Q: What are the starting sequences, and how does the binder sit?

The target, a CBS domain protein from Saccharothrix: MHASDIAVNVPTVTVHDPVAQAVRVMAVSRLPGLIVVDERSRPLMVLPGTQVLRLVVPSAYQEDPALARAVDEPHADRFWLESGDLTVGDCAPRRPVKPVTARADATLLEVAALMARLHSPLVAVVDAGGALLGAVTLERLITSLAVFGATPGDG

The starting minibinder: SSEEELEEIKEALADLADLYEFFKEEDEFGEYPNSPDFRDFKELRERILRALENDDEEELRRFYRIFNQ

Predicted starting complex, target first:
Amino acid sequence: MHASDIAVNVPTVTVHDPVAQAVRVMAVSRLPGLIVVDERSRPLMVLPGTQVLRLVVPSAYQEDPALARAVDEPHADRFWLESGDLTVGDCAPRRPVKPVTARADATLLEVAALMARLHSPLVAVVDAGGALLGAVTLERLITSLAVFGATPGDG
Amino acid sequence: SSEEELEEIKEALADLADLYEFFKEEDEFGEYPNSPDFRDFKELRERILRALENDDEEELRRFYRIFNQ
């Protein structure tokens, strides 16, 4: 059993995509984060779910909720309109989280080691050119290990 | 050497066993303890830890072959 056998399809965005699209992709996903890819579908960064939410909330509102209550209705609408033009690249952190990757033929044990040692609940599965094929989640890996570990010897 | 290979196997299986604690940390809502797959993984982990504690080379190599194929 290899990484590609247990990988799930993951939604992706590029640095050129609007932030609103990143939010929509995240809203329909049950994944722990969003994978940003380049033009050849190579993973560039992982945005945790909490980081995606921060892309749509203006900084002033995040730091001072009392200020948000003081902004009248017309000024609040202007804040949302201004953020609507931003791209994922415009809002990306200066030091993004690098994706943890594995080859399609990585064993379950190799994927487990990556997750445990790098403290990543997500491992991007890539082809020989580095293009994203899918991702192994911690839940998916645990389920697969349980199934295969139960098979030998104990009936 | 065979001794070095066994130590690498033990380290790899210890990493696999450590996923249990990481999985508990990632379960913010407490949803996973009641799933059959989580209980089966917990039992698997206990078997691996017992093999590590008892230095059961045959069992350690058996688990390694299963998960490293």
């Amino acid at each position: 059993m290899h990484a590609s056998d247990i990988a799930v399809n993951v939604p992706t965005v590029t640095v050129h995509d609007p932030v609103a699209q990143a939010v929509r992709v995240m809203a329909v996903s049950r994944l722990p984060g969003l994978i940003v890819v380049d033009e050849r579908s190579r993973p560039l960064m992982v945005l945790p779910g909490t980081q995606v939410l921060r892309l749509v909330v203006p900084s002033a509102y995040q730091e001072d909720p009392a200020l948000a209550r003081a902004v009248d209705e017309p000024h609040a609408d202007r804040f949302w309109l201004e953020s609507g033009d931003l791209t994922v690249g415009d809002c990306a952190p200066r030091r993004p989280v690098k994706p943890v990757t594995a080859r399609a033929d990585a064993t379950l044990l190799e994927v487990a080691a990556l997750m445990a040692r790098l403290h990543s609940p997500l491992v991007a599965v890539v082809d020989a050119g580095g293009a994203l094929l899918g991702a192994v989640t911690l839940e998916r890996l645990i389920t697969s290990l349980a199934v295969f570990g139960a098979t030998p010897g104990d009936g | 050497s065979s001794e070095e290979e066994l130590e690498e196997i033990k380290e790899a299986l210890a990493d696999l066993a450590d996923l249990y604690e990481f999985f508990k940390e990632e379960d913010e809502f407490g949803e996973y303890p009641n799933s059959p797959d989580f209980r089966d993984f917990k039992e698997l982990r206990e078997r691996i830890l017992r093999a590590l504690e008892n230095d059961d080379e045959e069992e350690l190599r058996r688990f390694y072959r299963i998960f490293n194929q």

A: All structures and binding outcomes here come from computation, not measurement. The binder lays three helices against a largely helical, hydrophobic patch that includes the target's Leu109, Leu138, Ile142 and Leu145. Mutations are always in the binder, and any residue numbered above 100 belongs to the target.

Q: The first candidate changes aspartate 40, which grazes the target's Ala146, to methionine. What happens?

A: Predicted affinity is about the same. Met40 rests against Ala146, apparently too peripheral a contact to matter, and the starting sequence remains the working design.

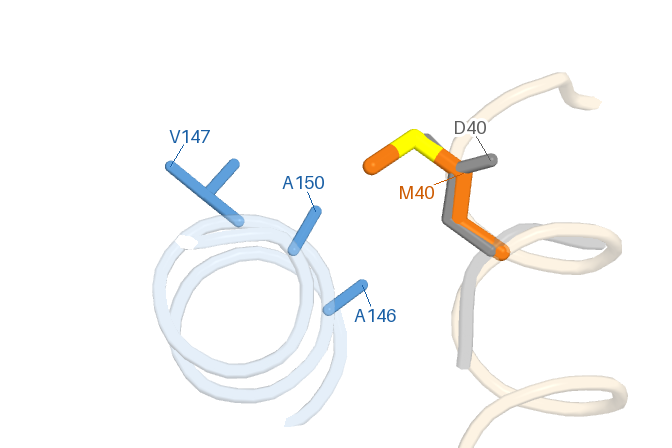
Aspartate 40 to methionine near Ala146, with the old side chain gray, the new one orange and target residues blue. Only one of the repeated predictions is pictured each time, with dashes for its possible hydrogen bonds; the text counts only contacts that most of the models share.

Q: What about leucine 13 to serine, phenylalanine 22 to arginine and phenylalanine 67 to methionine? Leu13 brushes Leu109; Phe22 meets His119, Ser120, Pro121 and Leu138; Phe67 covers Leu109, Leu145, Phe148 and Gly149.

A: This is computed to be strongly unfavorable, with no reliable placement of the binder. Losing two well-packed rings at once may be too costly.

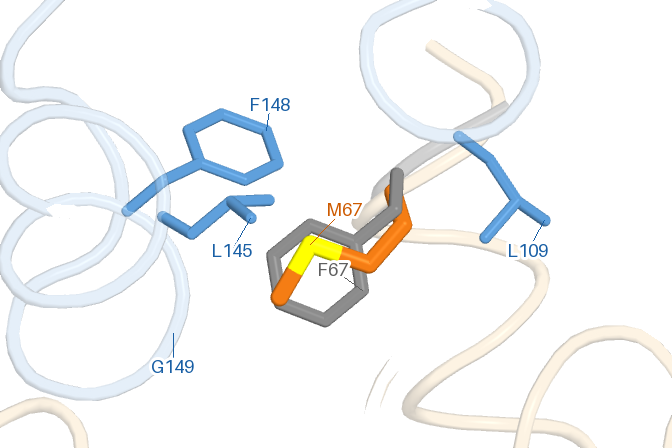
Phenylalanine 67 to methionine, with Leu109, Leu145 and Phe148.

Q: Suppose Phe22 becomes histidine, alongside alanine 12 to aspartate and aspartate 15 to serine. Ala12 touches Leu109, and Asp15 forms a salt bridge with Arg117.

A: Predicted affinity is lower. Asp12 takes over the salt bridge, Ser15 hydrogen-bonds to Arg117, and His22 hydrogen-bonds to His119 but leaves Pro121 and Leu138. The polar gains probably cannot repay the lost packing.

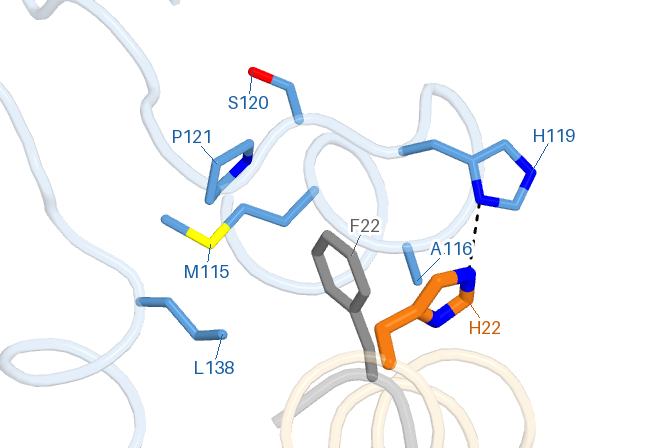
Phenylalanine 22 to histidine, with Ala116, His119 and Leu138.

Q: How do aspartate 15 to glutamate, arginine 47 to lysine and asparagine 68 to methionine fare? These positions bond to Arg117, the Gly149 backbone and Thr107, respectively.

A: They are expected to hurt badly, and no dependable pose emerges. Even where charge is preserved, those bonds may need a particular reach.

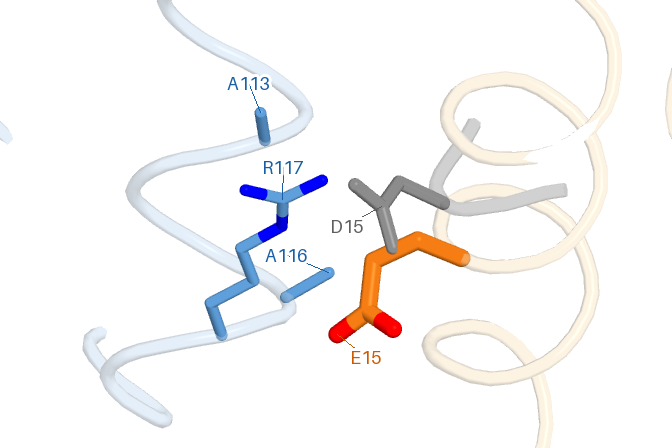
Aspartate 15 to glutamate, overlaid on the working design's pose near Arg117.

Q: Take aspartate 15 to serine, leucine 16 to alanine and arginine 62 to leucine. Asp15 pairs with Arg117, Leu16 lies against Leu109 and Leu145, and Arg62 skims Pro152.

A: Predicted affinity is far lower, and the binder's position becomes uncertain. Shrinking Leu16 may leave a hydrophobic gap, though its share cannot be separated.

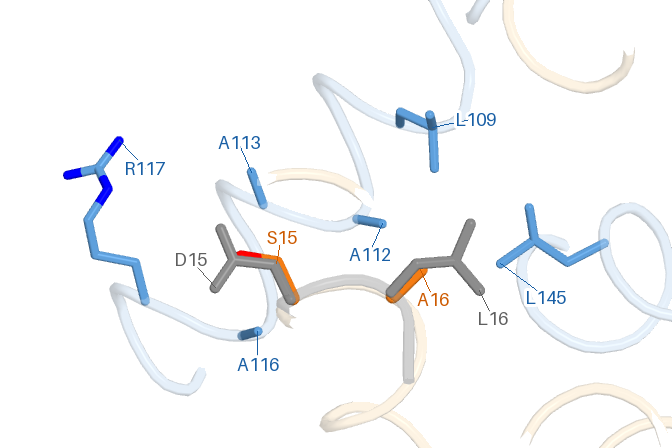
Aspartate 15 to serine and leucine 16 to alanine, with Leu109, Arg117 and Leu145.

Q: And leucine 19 to lysine, phenylalanine 22 to glutamate and tyrosine 64 to arginine? Leu19 nestles among Ala112, Met115, Ala116 and Leu141, Phe22 reaches Leu138, and Tyr64 touches Leu109.

A: The set is computed to be very unfavorable, yielding no trustworthy complex. Charges probably suit these nonpolar surroundings poorly, since burial strips away their water.

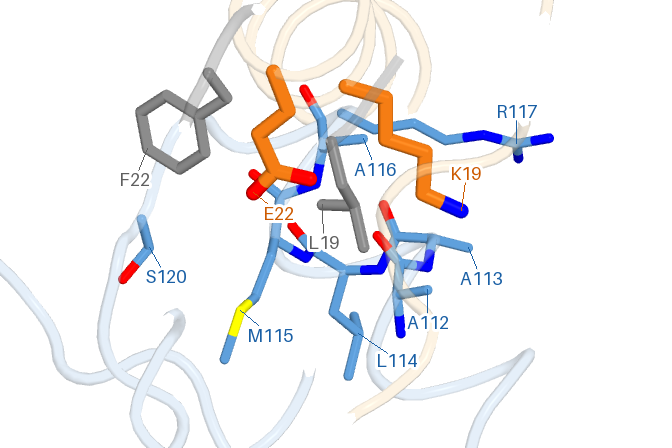
Leucine 19 to lysine and phenylalanine 22 to glutamate, overlaid on the working design's pose beside Met115 and Ala116.

Q: Next come phenylalanine 23 to tyrosine, arginine 47 to aspartate and asparagine 68 to phenylalanine. Phe23 contacts Leu138, Glu139 and Ile142, while the other two hydrogen-bond to Gly149 and Thr107.

A: Predicted affinity is much lower, without a credible pose. Neither Asp47 nor Phe68 has a side chain suited to donating those hydrogen bonds, which may contribute.

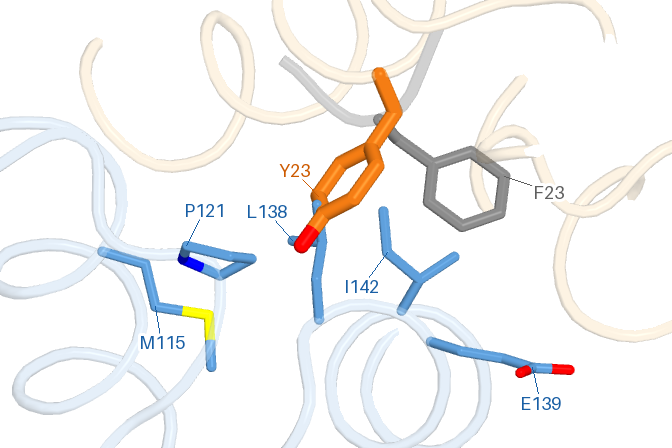
Phenylalanine 23 to tyrosine, overlaid on the working design's pose near Leu138, Glu139 and Ile142.

Q: Phe41 presses on Ile142 and Leu145. What does phenylalanine 41 to methionine do alone?

A: It is expected to hurt greatly, leaving the binding arrangement unresolved. Methionine is also hydrophobic, so the ring's breadth and rigidity probably matter.

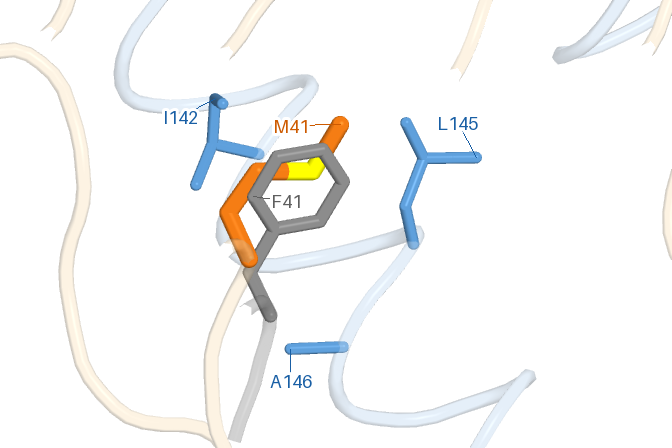
Phenylalanine 41 to methionine, overlaid on the working design's pose near Ile142 and Leu145.

Q: What about alanine 12 to aspartate by itself, next to Leu109?

A: That is computed to be highly unfavorable. Asp12 still touches Leu109, while the binder's Leu19, Glu26 and Phe41 each lose a contact. A charge against leucine may unsettle the fit; the earlier candidate containing Asp12 perhaps suffers less because there it pairs with Arg117.

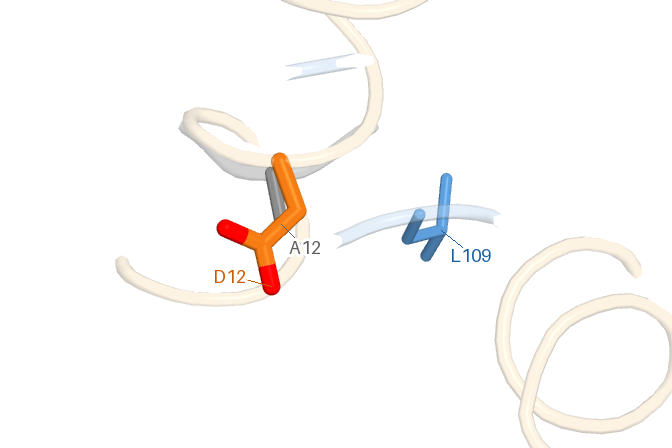
Alanine 12 to aspartate beside Leu109.

Q: Consider phenylalanine 22 to tyrosine, tyrosine 32 to phenylalanine and phenylalanine 67 to methionine. Phe22 sits by His119 and Leu138, Tyr32 hydrogen-bonds to Glu139, and Phe67 spans Leu109 to Phe148.

A: Predicted affinity is far lower, and no pose is convincing. The mutations remove a hydrogen-bonding hydroxyl and a ring while adding a hydroxyl elsewhere, so the cause is unclear.

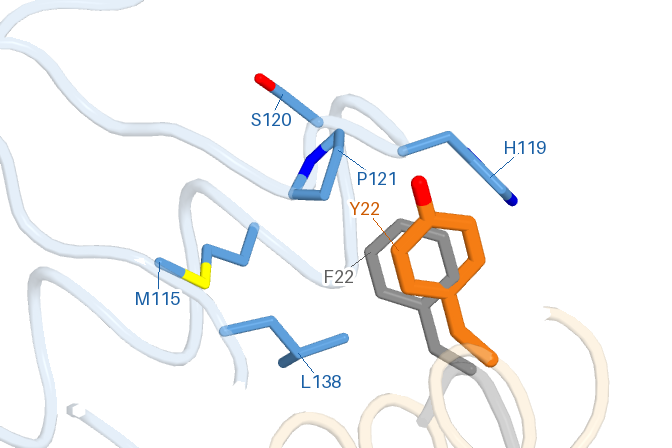
Phenylalanine 22 to tyrosine, overlaid on the working design's pose near His119, Pro121 and Leu138.

Q: Does aspartate 40 to lysine, at the fringe by Ala146, matter?

A: It is computed to be roughly neutral and is not kept. Lys40 hardly reaches Ala146 either, suggesting an exposed, tolerant position.

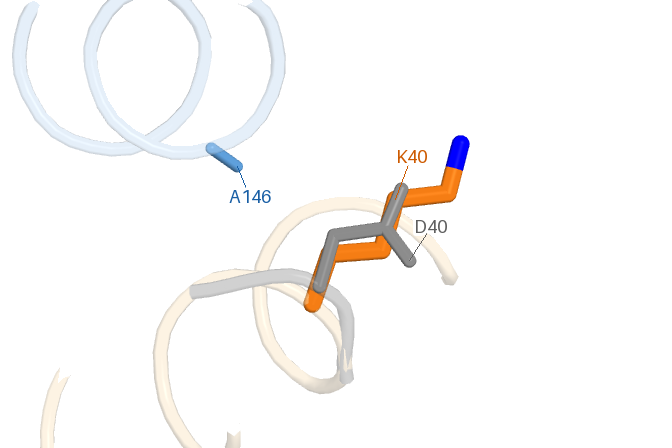
Aspartate 40 to lysine near Ala146.

Q: How about aspartate 37 to proline, phenylalanine 41 to valine and asparagine 68 to arginine? Asp37 touches Thr143, Phe41 meets Ile142 and Leu145, and Asn68 bonds to Thr107.

A: Together they are expected to hurt severely, with the binder's placement in doubt. Losing the Phe41 ring could suffice, and proline may also disturb the second helix.

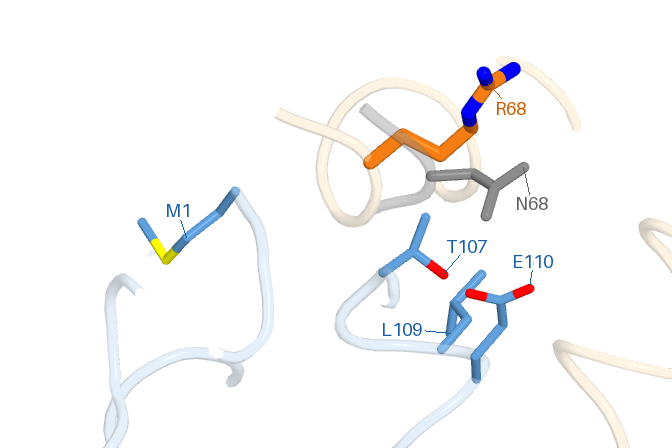
Asparagine 68 to arginine, with Thr107, Leu109 and Glu110.

Q: And phenylalanine 67 to methionine alone? Besides its ring contacts, Phe67 makes backbone hydrogen bonds to Leu108 and Leu109.

A: Predicted affinity is lower. Met67 still touches Leu109 but loses Leu145, Phe148, Gly149 and the backbone bonds. The ring probably seats this end of the binder.

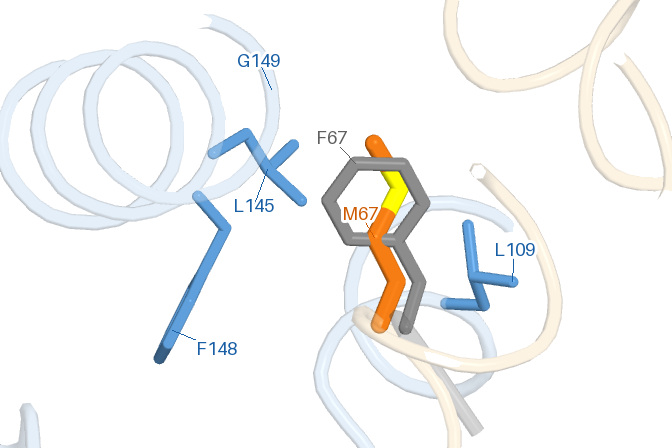
Phenylalanine 67 to methionine, with Leu109, Leu145, Phe148 and Gly149.

Q: What does phenylalanine 22 to leucine do, where the ring meets His119, Ser120, Pro121 and Leu138?

A: It is computed to be favorable and enters the working design. Leu22 keeps His119 and Leu138, trading Ser120 and Pro121 for Met115. A smaller nonpolar group may fit better here. The contacts explain this only partly, since Phe41 loses Leu145 and Asp37 nears the like-charged Glu139.

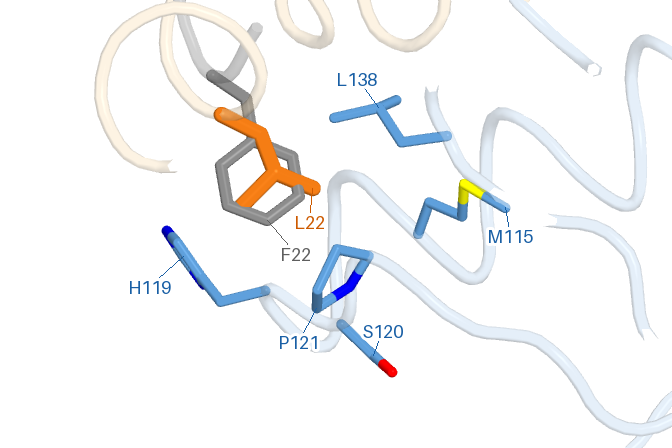
Phenylalanine 22 to leucine, with Met115, His119 and Leu138.

Q: Now take phenylalanine 23 to alanine, glutamate 26 to valine and phenylalanine 38 to methionine. Phe23 lies on Leu138 and Ile142, Glu26 touches Pro121, and Phe38 has no lasting target contact.

A: Predicted affinity is higher, so all three join the working design. Ala23 only skims its neighbors, Met38 reaches Ile142, and Val26 offers Pro121 a nonpolar partner. Phe41 regains Leu145, and Asp37 no longer crowds Glu139. Removing bulk may let the helices settle, but no single mutation can be credited.

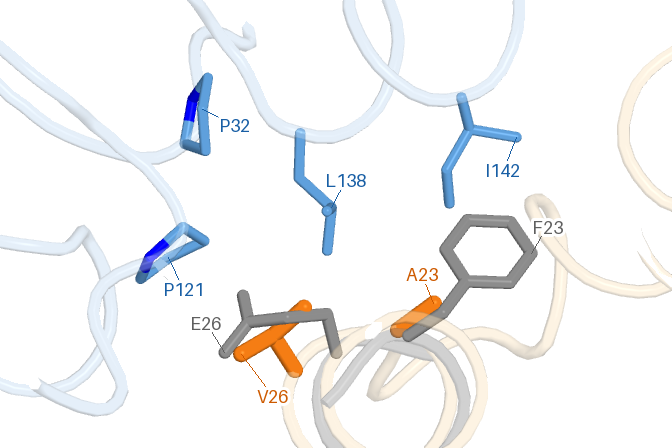
Glutamate 26 to valine and phenylalanine 23 to alanine, with Pro121, Leu138 and Ile142.

Q: What follows from alanine 12 to valine, leucine 19 to methionine and phenylalanine 67 to valine? Ala12 touches Leu109, Leu19 meets Ala112, Ala116, Leu138 and Leu141, and Phe67 retains its ring contacts.

A: The combination is expected to hurt considerably, and the complex cannot be placed reliably. Everything stays nonpolar, so shape is the likely problem, perhaps including the missing ring at 67.

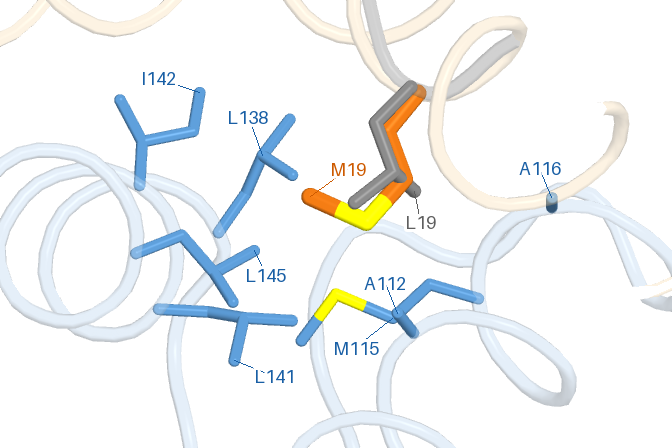
Leucine 19 to methionine, with Ala112, Ala116, Leu138 and Leu141.

Q: And leucine 19 to valine alone, among those same neighbors?

A: Predicted affinity is essentially unchanged, and Leu19 stays. Val19 holds Ala112 and Leu141 but loses Ala116 and Leu138, while the binder's Leu16 picks up Ala112, possibly compensating.

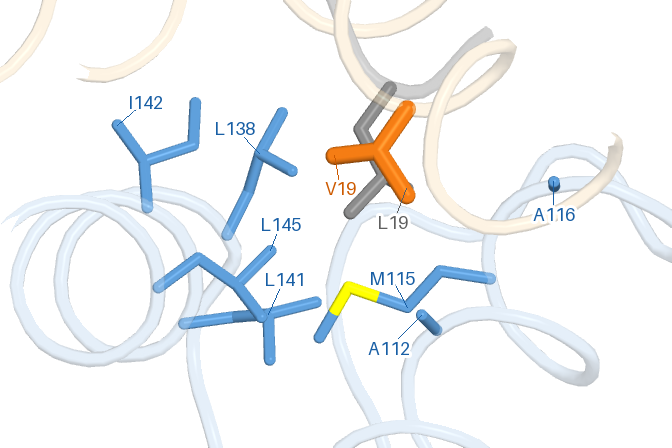
Leucine 19 to valine, with Ala112, Ala116, Leu138 and Leu141.

Q: Which design is best overall?

A: The working design carrying Leu22, Ala23, Val26 and Met38. Its predicted affinity is far higher than at the start, and its interface is modelled with confidence.

Its sequence: SSEEELEEIKEALADLADLYELAKEVDEFGEYPNSPDMRDFKELRERILRALENDDEEELRRFYRIFNQ

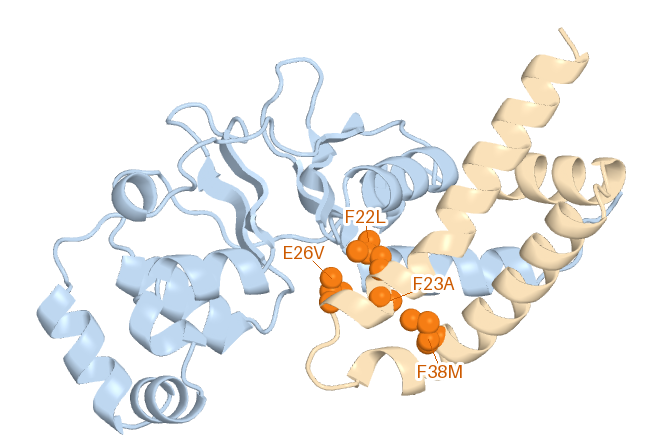
The whole final complex, with the target pale blue, the binder pale orange and the changed side chains as orange spheres.

Q: What does this target want from a binder?

A: The predictions favor well-fitted hydrophobic packing. On the binder, that means phenylalanine at 41 against Ile142 and Leu145, phenylalanine at 67 between Leu109 and Phe148, and leucine at 22 beside Met115 and Leu138. Position 19 accepts leucine or valine, and Ala23, Val26 and Met38 are favored as a set. Leu16 and the polar links from Asp15, Arg47 and Asn68 seem worth keeping, though none is tested alone, while position 40 is tolerant. The predictions discourage replacing either key ring with methionine, putting aspartate at 12 and, more tentatively, adding charges at 19 or 22.